# Mutations in an antibody Fv against a DUF2949 protein

Our target was a DUF2949 domain-containing protein from Cyanobacteriota.

Target sequence: MRAPTQNELIRFIDQEIDISPDSLAMAIRQSQTSLGSLPMILWQYGLVNLNQLEKIFVWLEDFDTI

Starting Fv, numbered sequentially along each chain: VH: QVQLVESGGGVVQPGRSLRLSCAASGFTLSVYKMHWVRQAPGKGLEWVAVIKPDESEKYYADSVKGRFTISRDNSKNTLYLQMNSLRAEDTAVYYCARLSRASSLVKNISYIWGQGTMVTVSS VL: DIQMTQSPSTLSASVGDRVTITCRASQSISSYLAWYQQKPGKAPKLLIYKASNLQSGVPLRFSGSGSGTEFTLTISSLQPDDFATYYCQQDYSLITFGQGTKVEIK

A model of the two together, with the target as the first chain:
């Protein structure tokens, strides 16, 4: 079992979450540490709503299940 | 509005091959784990195969291993099931599905099923 | 391979009855169990996920319970719309389904 890479997470968010490219780019710059930082930064800056945040966490949890 | 639509089913003789398609709309298929599930007439549901976002990660039920291949075409947003060496016991409605392991931390979980396509393998 | 055994295979009940369907796993699956309703000619519809969580839009008369190896789906007051076949599904290791329970309304 492996976690998604930062790039895999960014691709999911870009493809599946309605967020502007500029907002995503800013959040990525703020999250230069770990994969778990990006969803929280999106939430903290109000760039995603609760339903979108839930979608990201479900995807992360399910990523490497069979 | 998200949707999965299967196609490519039909009547074939044993030993022949068939390729099923599953067109996705309203979401990007390649970032999700995608499944095929089948149901023989009058019988229950049987999981068949899964493909993960990493295309090299594919898993199959023992009943189809070596004969069936799951794949996708990202440019067409389409999932495939290549079925070779078909047998009578492969006769079923075939569903594609986007399923996820649900967590109690979420209020809603999105399970998406297609309407199915019928495959009949008979002499 | 985790086998899921449902009981009963067929159940007849009247409108208003309390209906209980059980599903038993061949080994512990924690709470990684879903319940589906399926009507003829239709794809399965999710009712319950992770053993006890009601999917949005599913009537409150449906509930799920259990963990480990034994799980139940309960319909507190059966309605005419509940005539269907019900399946449990585990996703603890691979995916397997129970064989189904057909609920017939008198």

Every structure and binding change here was predicted by computation, and none was confirmed by measurement.

## Leucine in place of VH Ser100

We began with leucine in place of VH Ser100, which rested against target Asp62. In simulations, this candidate was predicted to bind about as favorably as the starting design, which remained the running best. Leucine also reached target Val58, but that nonpolar contact apparently counted for little alone.

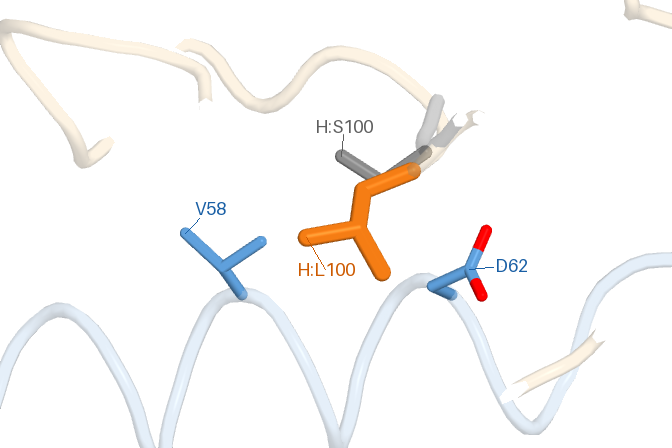
Leucine in place of VH Ser100 near Val58 and Asp62, with the old side chain gray, the new one orange and target residues blue. Only one of the repeated predictions is pictured each time, with dashes for its possible hydrogen bonds; the text follows the consensus of the predictions, so the two can differ.

## Phenylalanine, leucine and serine in place of VH Val31, Ser100 and Lys107

Next came phenylalanine in place of VH Val31, leucine in place of VH Ser100 and serine in place of VH Lys107. Valine had touched target Arg11, Phe12 and Glu16, with a backbone hydrogen bond to Trp59. Serine had met Asp62, and lysine had grazed Glu54.

The predicted complex was tighter, and we carried all three mutations forward. The ring added packing against target Gln15 and Trp59, leucine reached Val58, and the new serine made no lasting contact. Fuller coverage of a partly aromatic patch may have helped, though no single mutation could claim the gain.

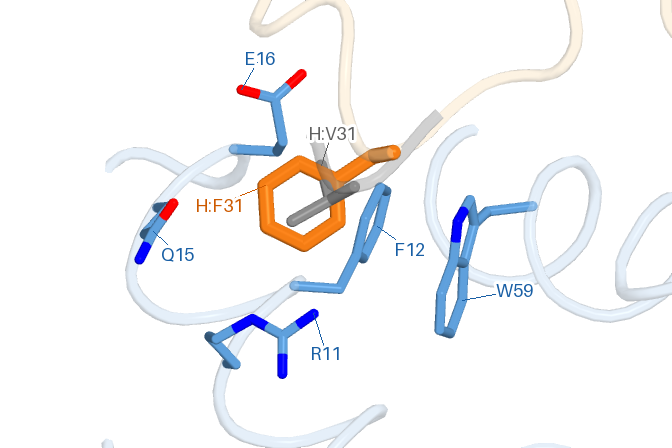
Phenylalanine in place of VH Val31, with target Arg11, Phe12, Gln15, Glu16 and Trp59.

## Arginine in place of VL Leu94

Arginine in place of VL Leu94 changed a CDR-L3 residue lying against Ile66, the target's last residue. Per the model, binding fell below the running best. Arginine still touched Ile66, but a charged group perhaps suited this spot less than leucine's hydrocarbon.

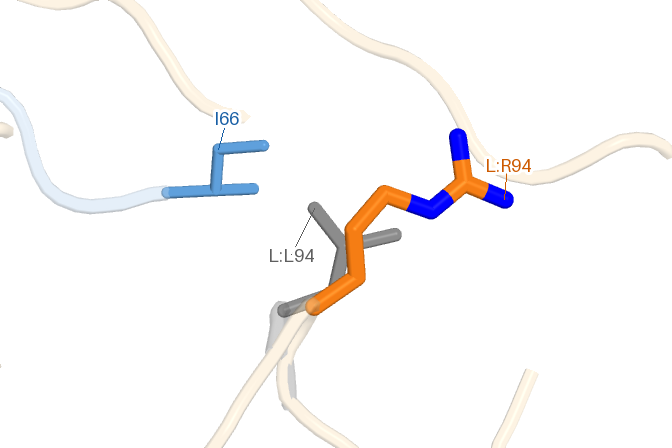
Arginine in place of VL Leu94, beside target Ile66.

## Asparagine in place of VH Phe31

Back in CDR-H1, we tried asparagine in place of VH Phe31, whose ring spanned target Arg11, Phe12, Gln15, Glu16 and Trp59. This candidate was predicted to bind far less favorably. No reliable pose emerged, so we could only suspect that a small amide covered the patch poorly.

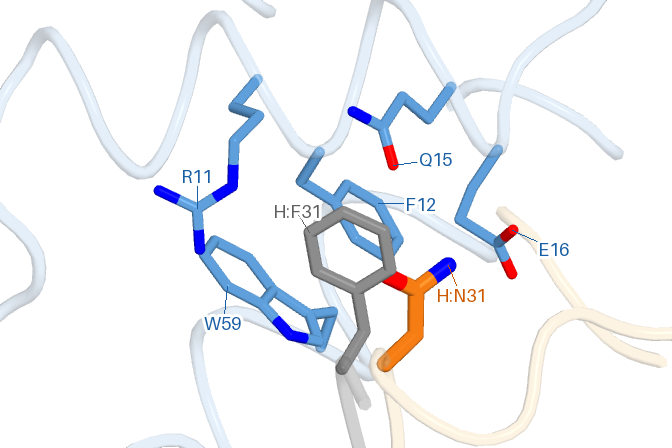
Asparagine in place of VH Phe31, overlaid on the earlier pose with target Arg11, Phe12, Gln15, Glu16 and Trp59.

## Serine in place of VH Lys52

In CDR-H2, serine in place of VH Lys52 replaced the salt-bridge partner of target Asp64. The modelled complex was much weaker. Serine merely brushed target Ile66, and losing the charge pair was the likely cost.

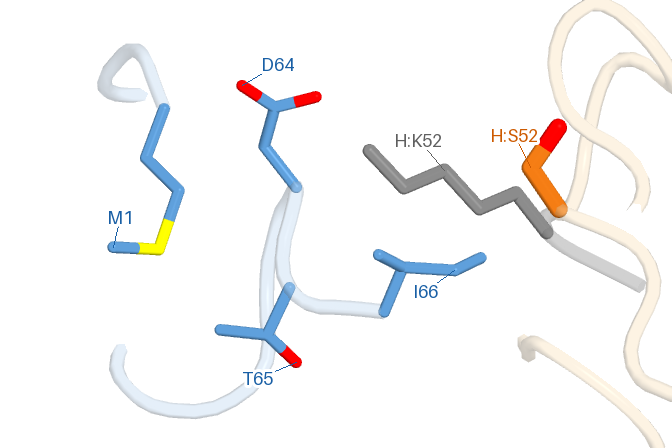
Serine in place of VH Lys52, with target Met1, Asp64, Thr65 and Ile66.

## Methionine in place of VH Thr28

Then came methionine in place of VH Thr28, which hydrogen-bonded to target Glu16 through both backbone and side chain. Predicted binding hardly moved, and threonine stayed. Methionine kept the backbone bond and lay against target Gln15 and Glu16, perhaps making up for the missing hydroxyl.

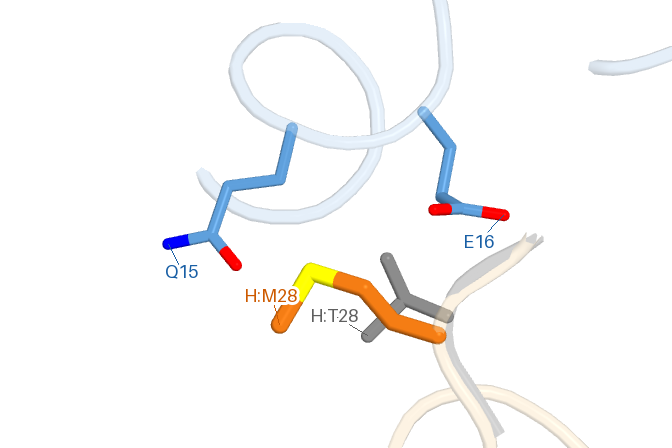
Methionine in place of VH Thr28, beside target Gln15 and Glu16.

## Serine in place of VH Val106

Serine in place of VH Val106 altered a CDR-H3 residue pressed against target Glu54. In simulations, this candidate was predicted to bind more favorably, and it became the running best. Serine only skimmed target Glu54 and Val58, so the benefit may have come from removing nonpolar bulk beside a carboxylate.

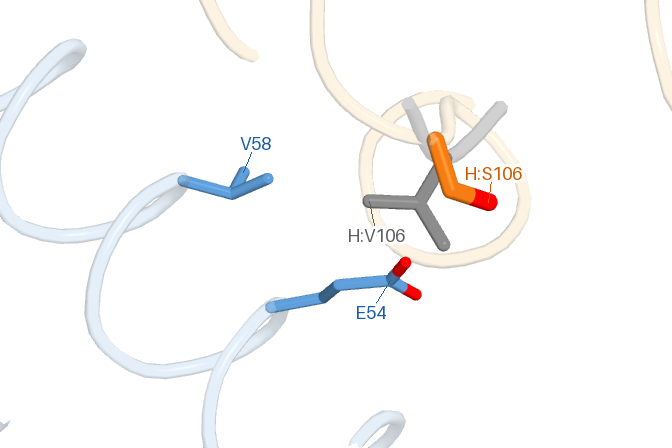
Serine in place of VH Val106, near target Glu54 and Val58.

## Arginine in place of VL Ser93

We then put arginine in place of VL Ser93, which scarcely reached target Ile66. The computed complex was tighter, and we kept the mutation. Arginine packed against Ile66, VL Leu94 gained a backbone-to-backbone hydrogen bond with that residue, and VH Lys33 settled against target Thr65. The longer side chain probably helped secure the target's tail.

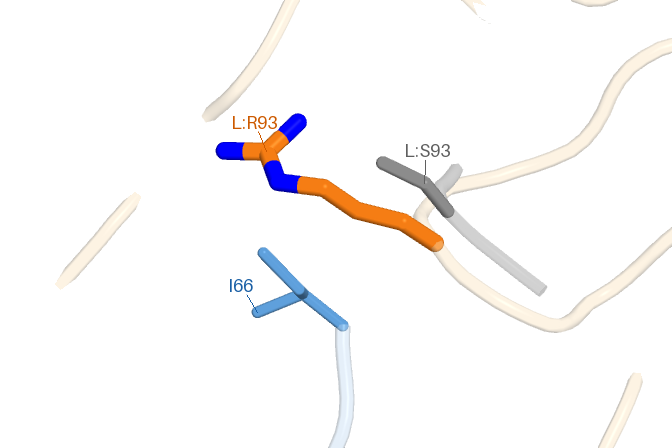
Arginine in place of VL Ser93, beside target Ile66.

## Arginine, histidine and methionine in place of VH Lys52, Ser103 and Ser110

This candidate combined arginine in place of VH Lys52, histidine in place of VH Ser103 and methionine in place of VH Ser110. The originals had, respectively, paired with target Asp64, hydrogen-bonded to Glu61 and grazed Val58. Per the model, binding dropped steeply. All three replacements were larger, so crowding was possible, but without a trustworthy pose the cause stayed open.

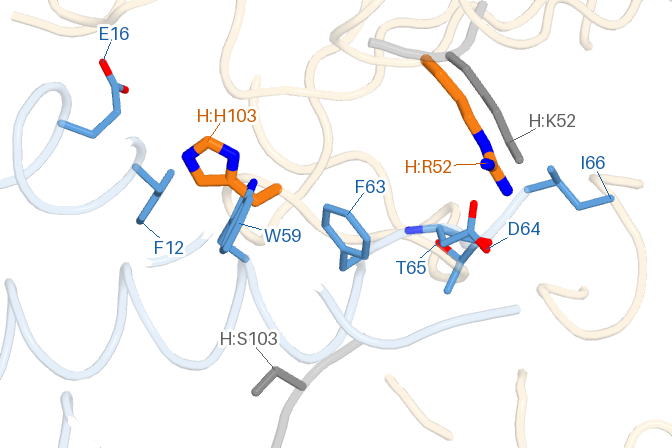
Arginine in place of VH Lys52 and histidine in place of VH Ser103, overlaid on the earlier pose with target Phe12, Glu16, Trp59 and Phe63 through Ile66.

## Threonine in place of VH Phe31

We tried threonine in place of VH Phe31, which by now covered target Arg11, Phe12, Gln15 and Glu16 and retained its backbone bond to Trp59. The candidate was computed to bind far less favorably. Threonine kept that bond but lost Arg11 and Phe12, suggesting it was too short for the patch.

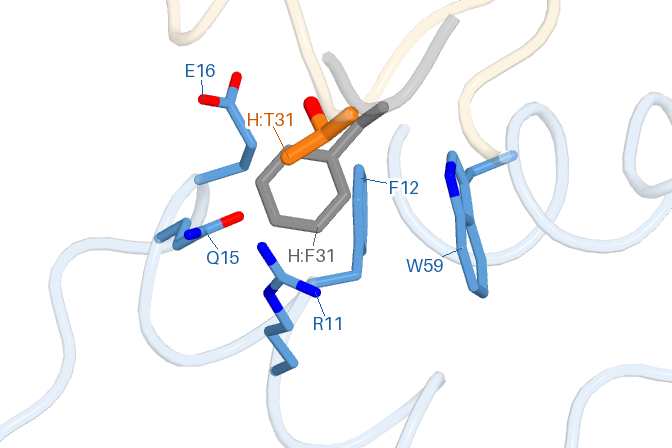
Threonine in place of VH Phe31, with target Arg11, Phe12, Gln15, Glu16 and Trp59.

## Glycine in place of VH Ser106

Glycine in place of VH Ser106 removed a side chain in faint contact with target Glu54 and Val58. The predicted complex was essentially no different, so serine stayed. Glycine just grazed Val58, suggesting that smallness mattered more here than the hydroxyl.

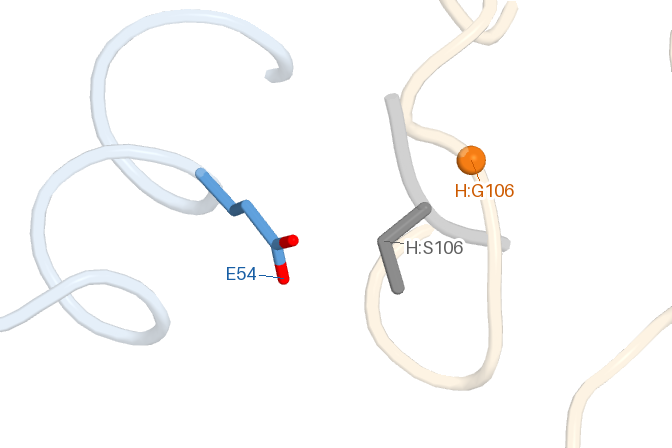
Glycine in place of VH Ser106, near target Glu54.

## Leucine in place of VH Phe31

Leucine in place of VH Phe31 put an aliphatic group where the ring had met target Arg11, Phe12, Gln15 and Glu16. Modelled binding went down. Leucine reached the same residues, though VH Lys33 lost its packing on target Thr65 and Ile66. A broad, flat ring may simply have fitted better.

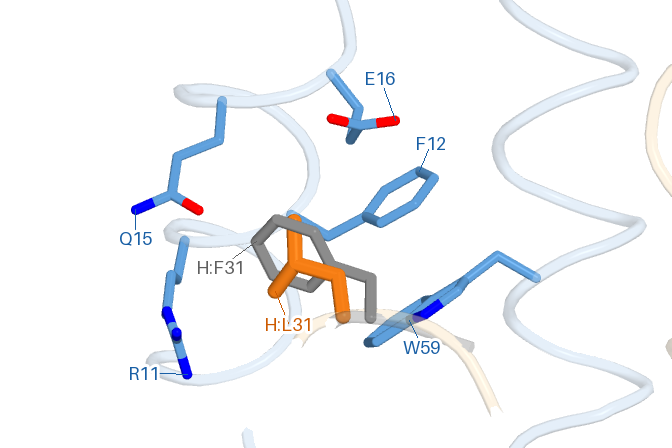
Leucine in place of VH Phe31, with target Arg11, Phe12, Gln15, Glu16 and Trp59.

## Isoleucine in place of VH Phe31

What about isoleucine in place of VH Phe31, on that same patch? From the simulations, this candidate was expected to bind far less favorably than the running best. Isoleucine missed target Arg11, and VH Leu100 came away from target Val58. Shape and reach evidently mattered beyond hydrophobicity.

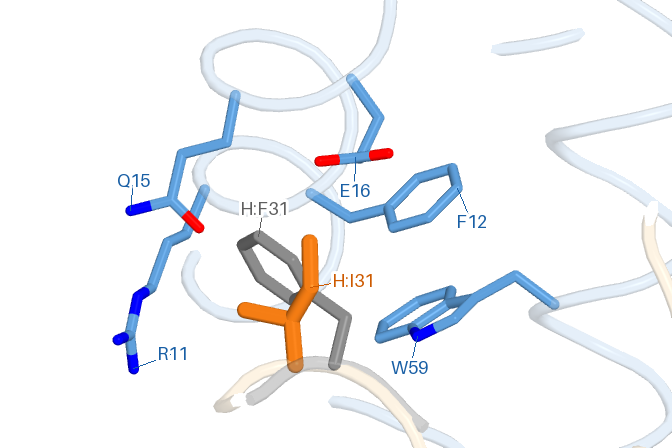
Isoleucine in place of VH Phe31, with target Arg11, Phe12, Gln15, Glu16 and Trp59.

## Aspartate in place of VH Phe31

Aspartate in place of VH Phe31 brought a charge to where the ring had touched both target Arg11 and Glu16. The predicted complex was much weaker. Aspartate lost Arg11 and Gln15 and sat near Glu16, probably adding repulsion to poor coverage.

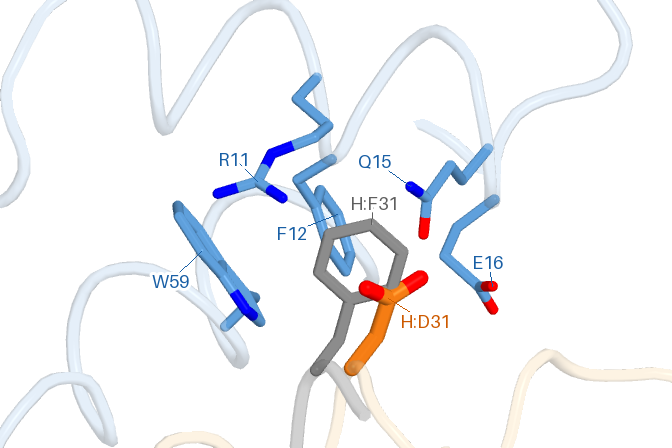
Aspartate in place of VH Phe31, with target Arg11, Phe12, Gln15, Glu16 and Trp59.

## Threonine in place of VH Leu105

Threonine in place of VH Leu105 changed a residue that only brushed target Glu54 and Phe57. Per the model, binding held about level, and leucine stayed. Threonine packed against Glu54, but this position seemed to contribute little either way.

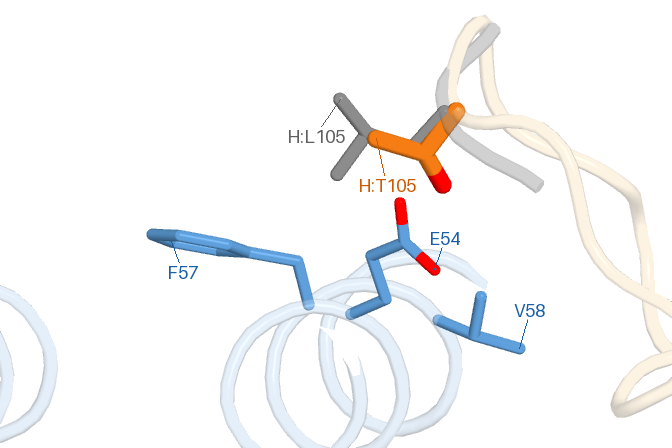
Threonine in place of VH Leu105, near target Glu54, Phe57 and Val58.

## Valine, leucine and glycine in place of VH Tyr59, Arg101 and Ser104

Here we had valine in place of VH Tyr59, leucine in place of VH Arg101 and glycine in place of VH Ser104. Tyrosine had rested on target Ile66. Arginine had touched Thr65 and bonded to Asp62 through its own backbone, while serine had no stable partner.

This candidate was predicted to bind less favorably. Valine still met Ile66 and glycine stayed clear, while leucine kept the backbone bond but traded Thr65 for Glu61 and Asp62. VL Leu94 also lost its bond to Ile66. A looser hold on the tail was plausible, though no one mutation could be blamed.

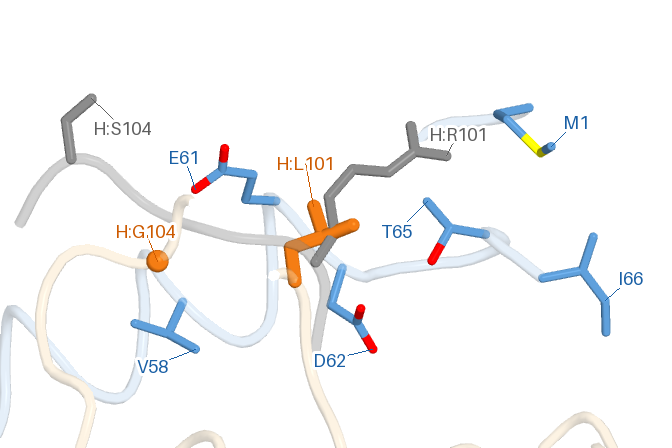
Leucine in place of VH Arg101 and glycine in place of VH Ser104, with target Met1, Val58, Glu61, Asp62, Thr65 and Ile66.

## Isoleucine in place of VH Thr28

Isoleucine in place of VH Thr28 revisited the residue hydrogen-bonded to target Glu16. The computed complex was much weaker. The pose shifted: isoleucine met target Asn51, and VH Phe31 left Arg11, Phe12 and Gln15 for Asn51, Glu54 and Lys55. Methionine had been tolerated, so losing the hydroxyl alone did not explain the move.

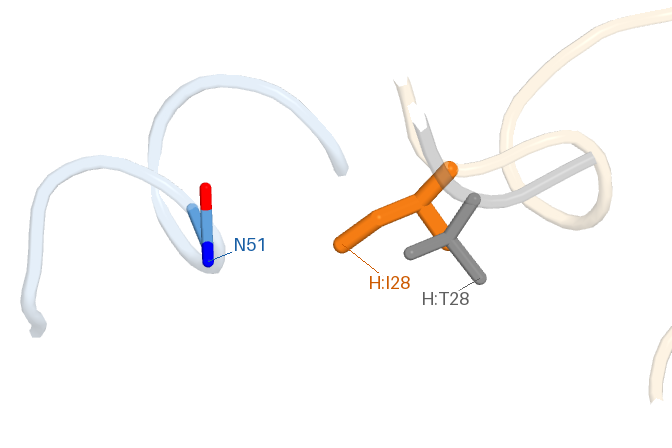
Isoleucine in place of VH Thr28 near target Asn51, with the old binder overlaid on the new pose.

## Asparagine, histidine and glycine in place of VH Arg101, Ile109 and Ser110

Within CDR-H3, we combined asparagine in place of VH Arg101, histidine in place of VH Ile109 and glycine in place of VH Ser110. Arginine had engaged target Asp62 and Thr65, isoleucine had lain across Glu54, Lys55 and Val58, and serine had skimmed Val58.

Predicted binding fell sharply. Asparagine kept only the backbone bond to Asp62, and glycine made no persistent contact. Histidine hydrogen-bonded to target Asn51 and retained Lys55, but left Glu54 and Val58. The new bonds apparently could not repay the lost packing, though the mutations' effects were inseparable.

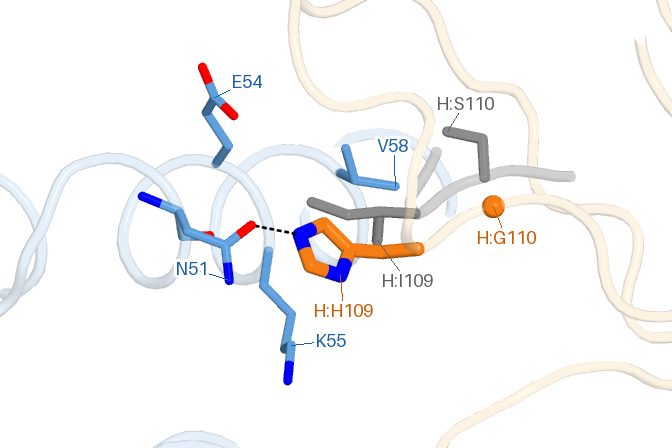
Histidine in place of VH Ile109 and glycine in place of VH Ser110, with target Asn51, Glu54, Lys55 and Val58.

## The resulting design and the target's preferences

The best design overall carried VH Phe31, Leu100, Ser106 and Ser107, together with VL Arg93. It was predicted to bind far better than the start, with a confidently modelled interface.

Its sequence: VH: QVQLVESGGGVVQPGRSLRLSCAASGFTLSFYKMHWVRQAPGKGLEWVAVIKPDESEKYYADSVKGRFTISRDNSKNTLYLQMNSLRAEDTAVYYCARLLRASSLSSNISYIWGQGTMVTVSS VL: DIQMTQSPSTLSASVGDRVTITCRASQSISSYLAWYQQKPGKAPKLLIYKASNLQSGVPLRFSGSGSGTEFTLTISSLQPDDFATYYCQQDYRLITFGQGTKVEIK

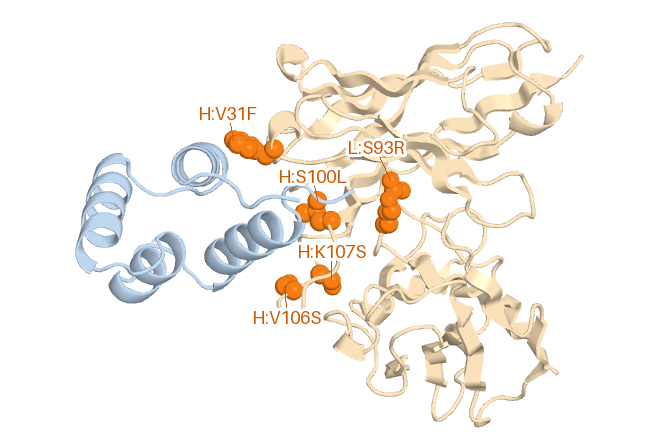
The whole final complex, with the target pale blue, the binder pale orange and side chains differing from the start as orange spheres.

So what did this target want? The predictions favored an aromatic ring at VH 31, across target Arg11, Phe12, Gln15 and Glu16, with VH Tyr32 alongside on Phe12 and Trp59. They favored lysine at VH 52 for target Asp64, in an interface where VH Lys33 also paired with Asp62 and VL Lys50 with Glu61. Around target Ile66, they preferred arginine at VL 93 and leucine at VL 94. Beside target Glu54, VH 106 did best when small. VH Tyr59, Arg101, Ser103 and Ile109 also carried contacts, but were changed only in groups, so their individual needs remained uncertain.

The predictions argued against smaller, polar or acidic side chains at VH 31, isoleucine at VH 28, arginine at VL 94, and giving up the salt bridge to target Asp64.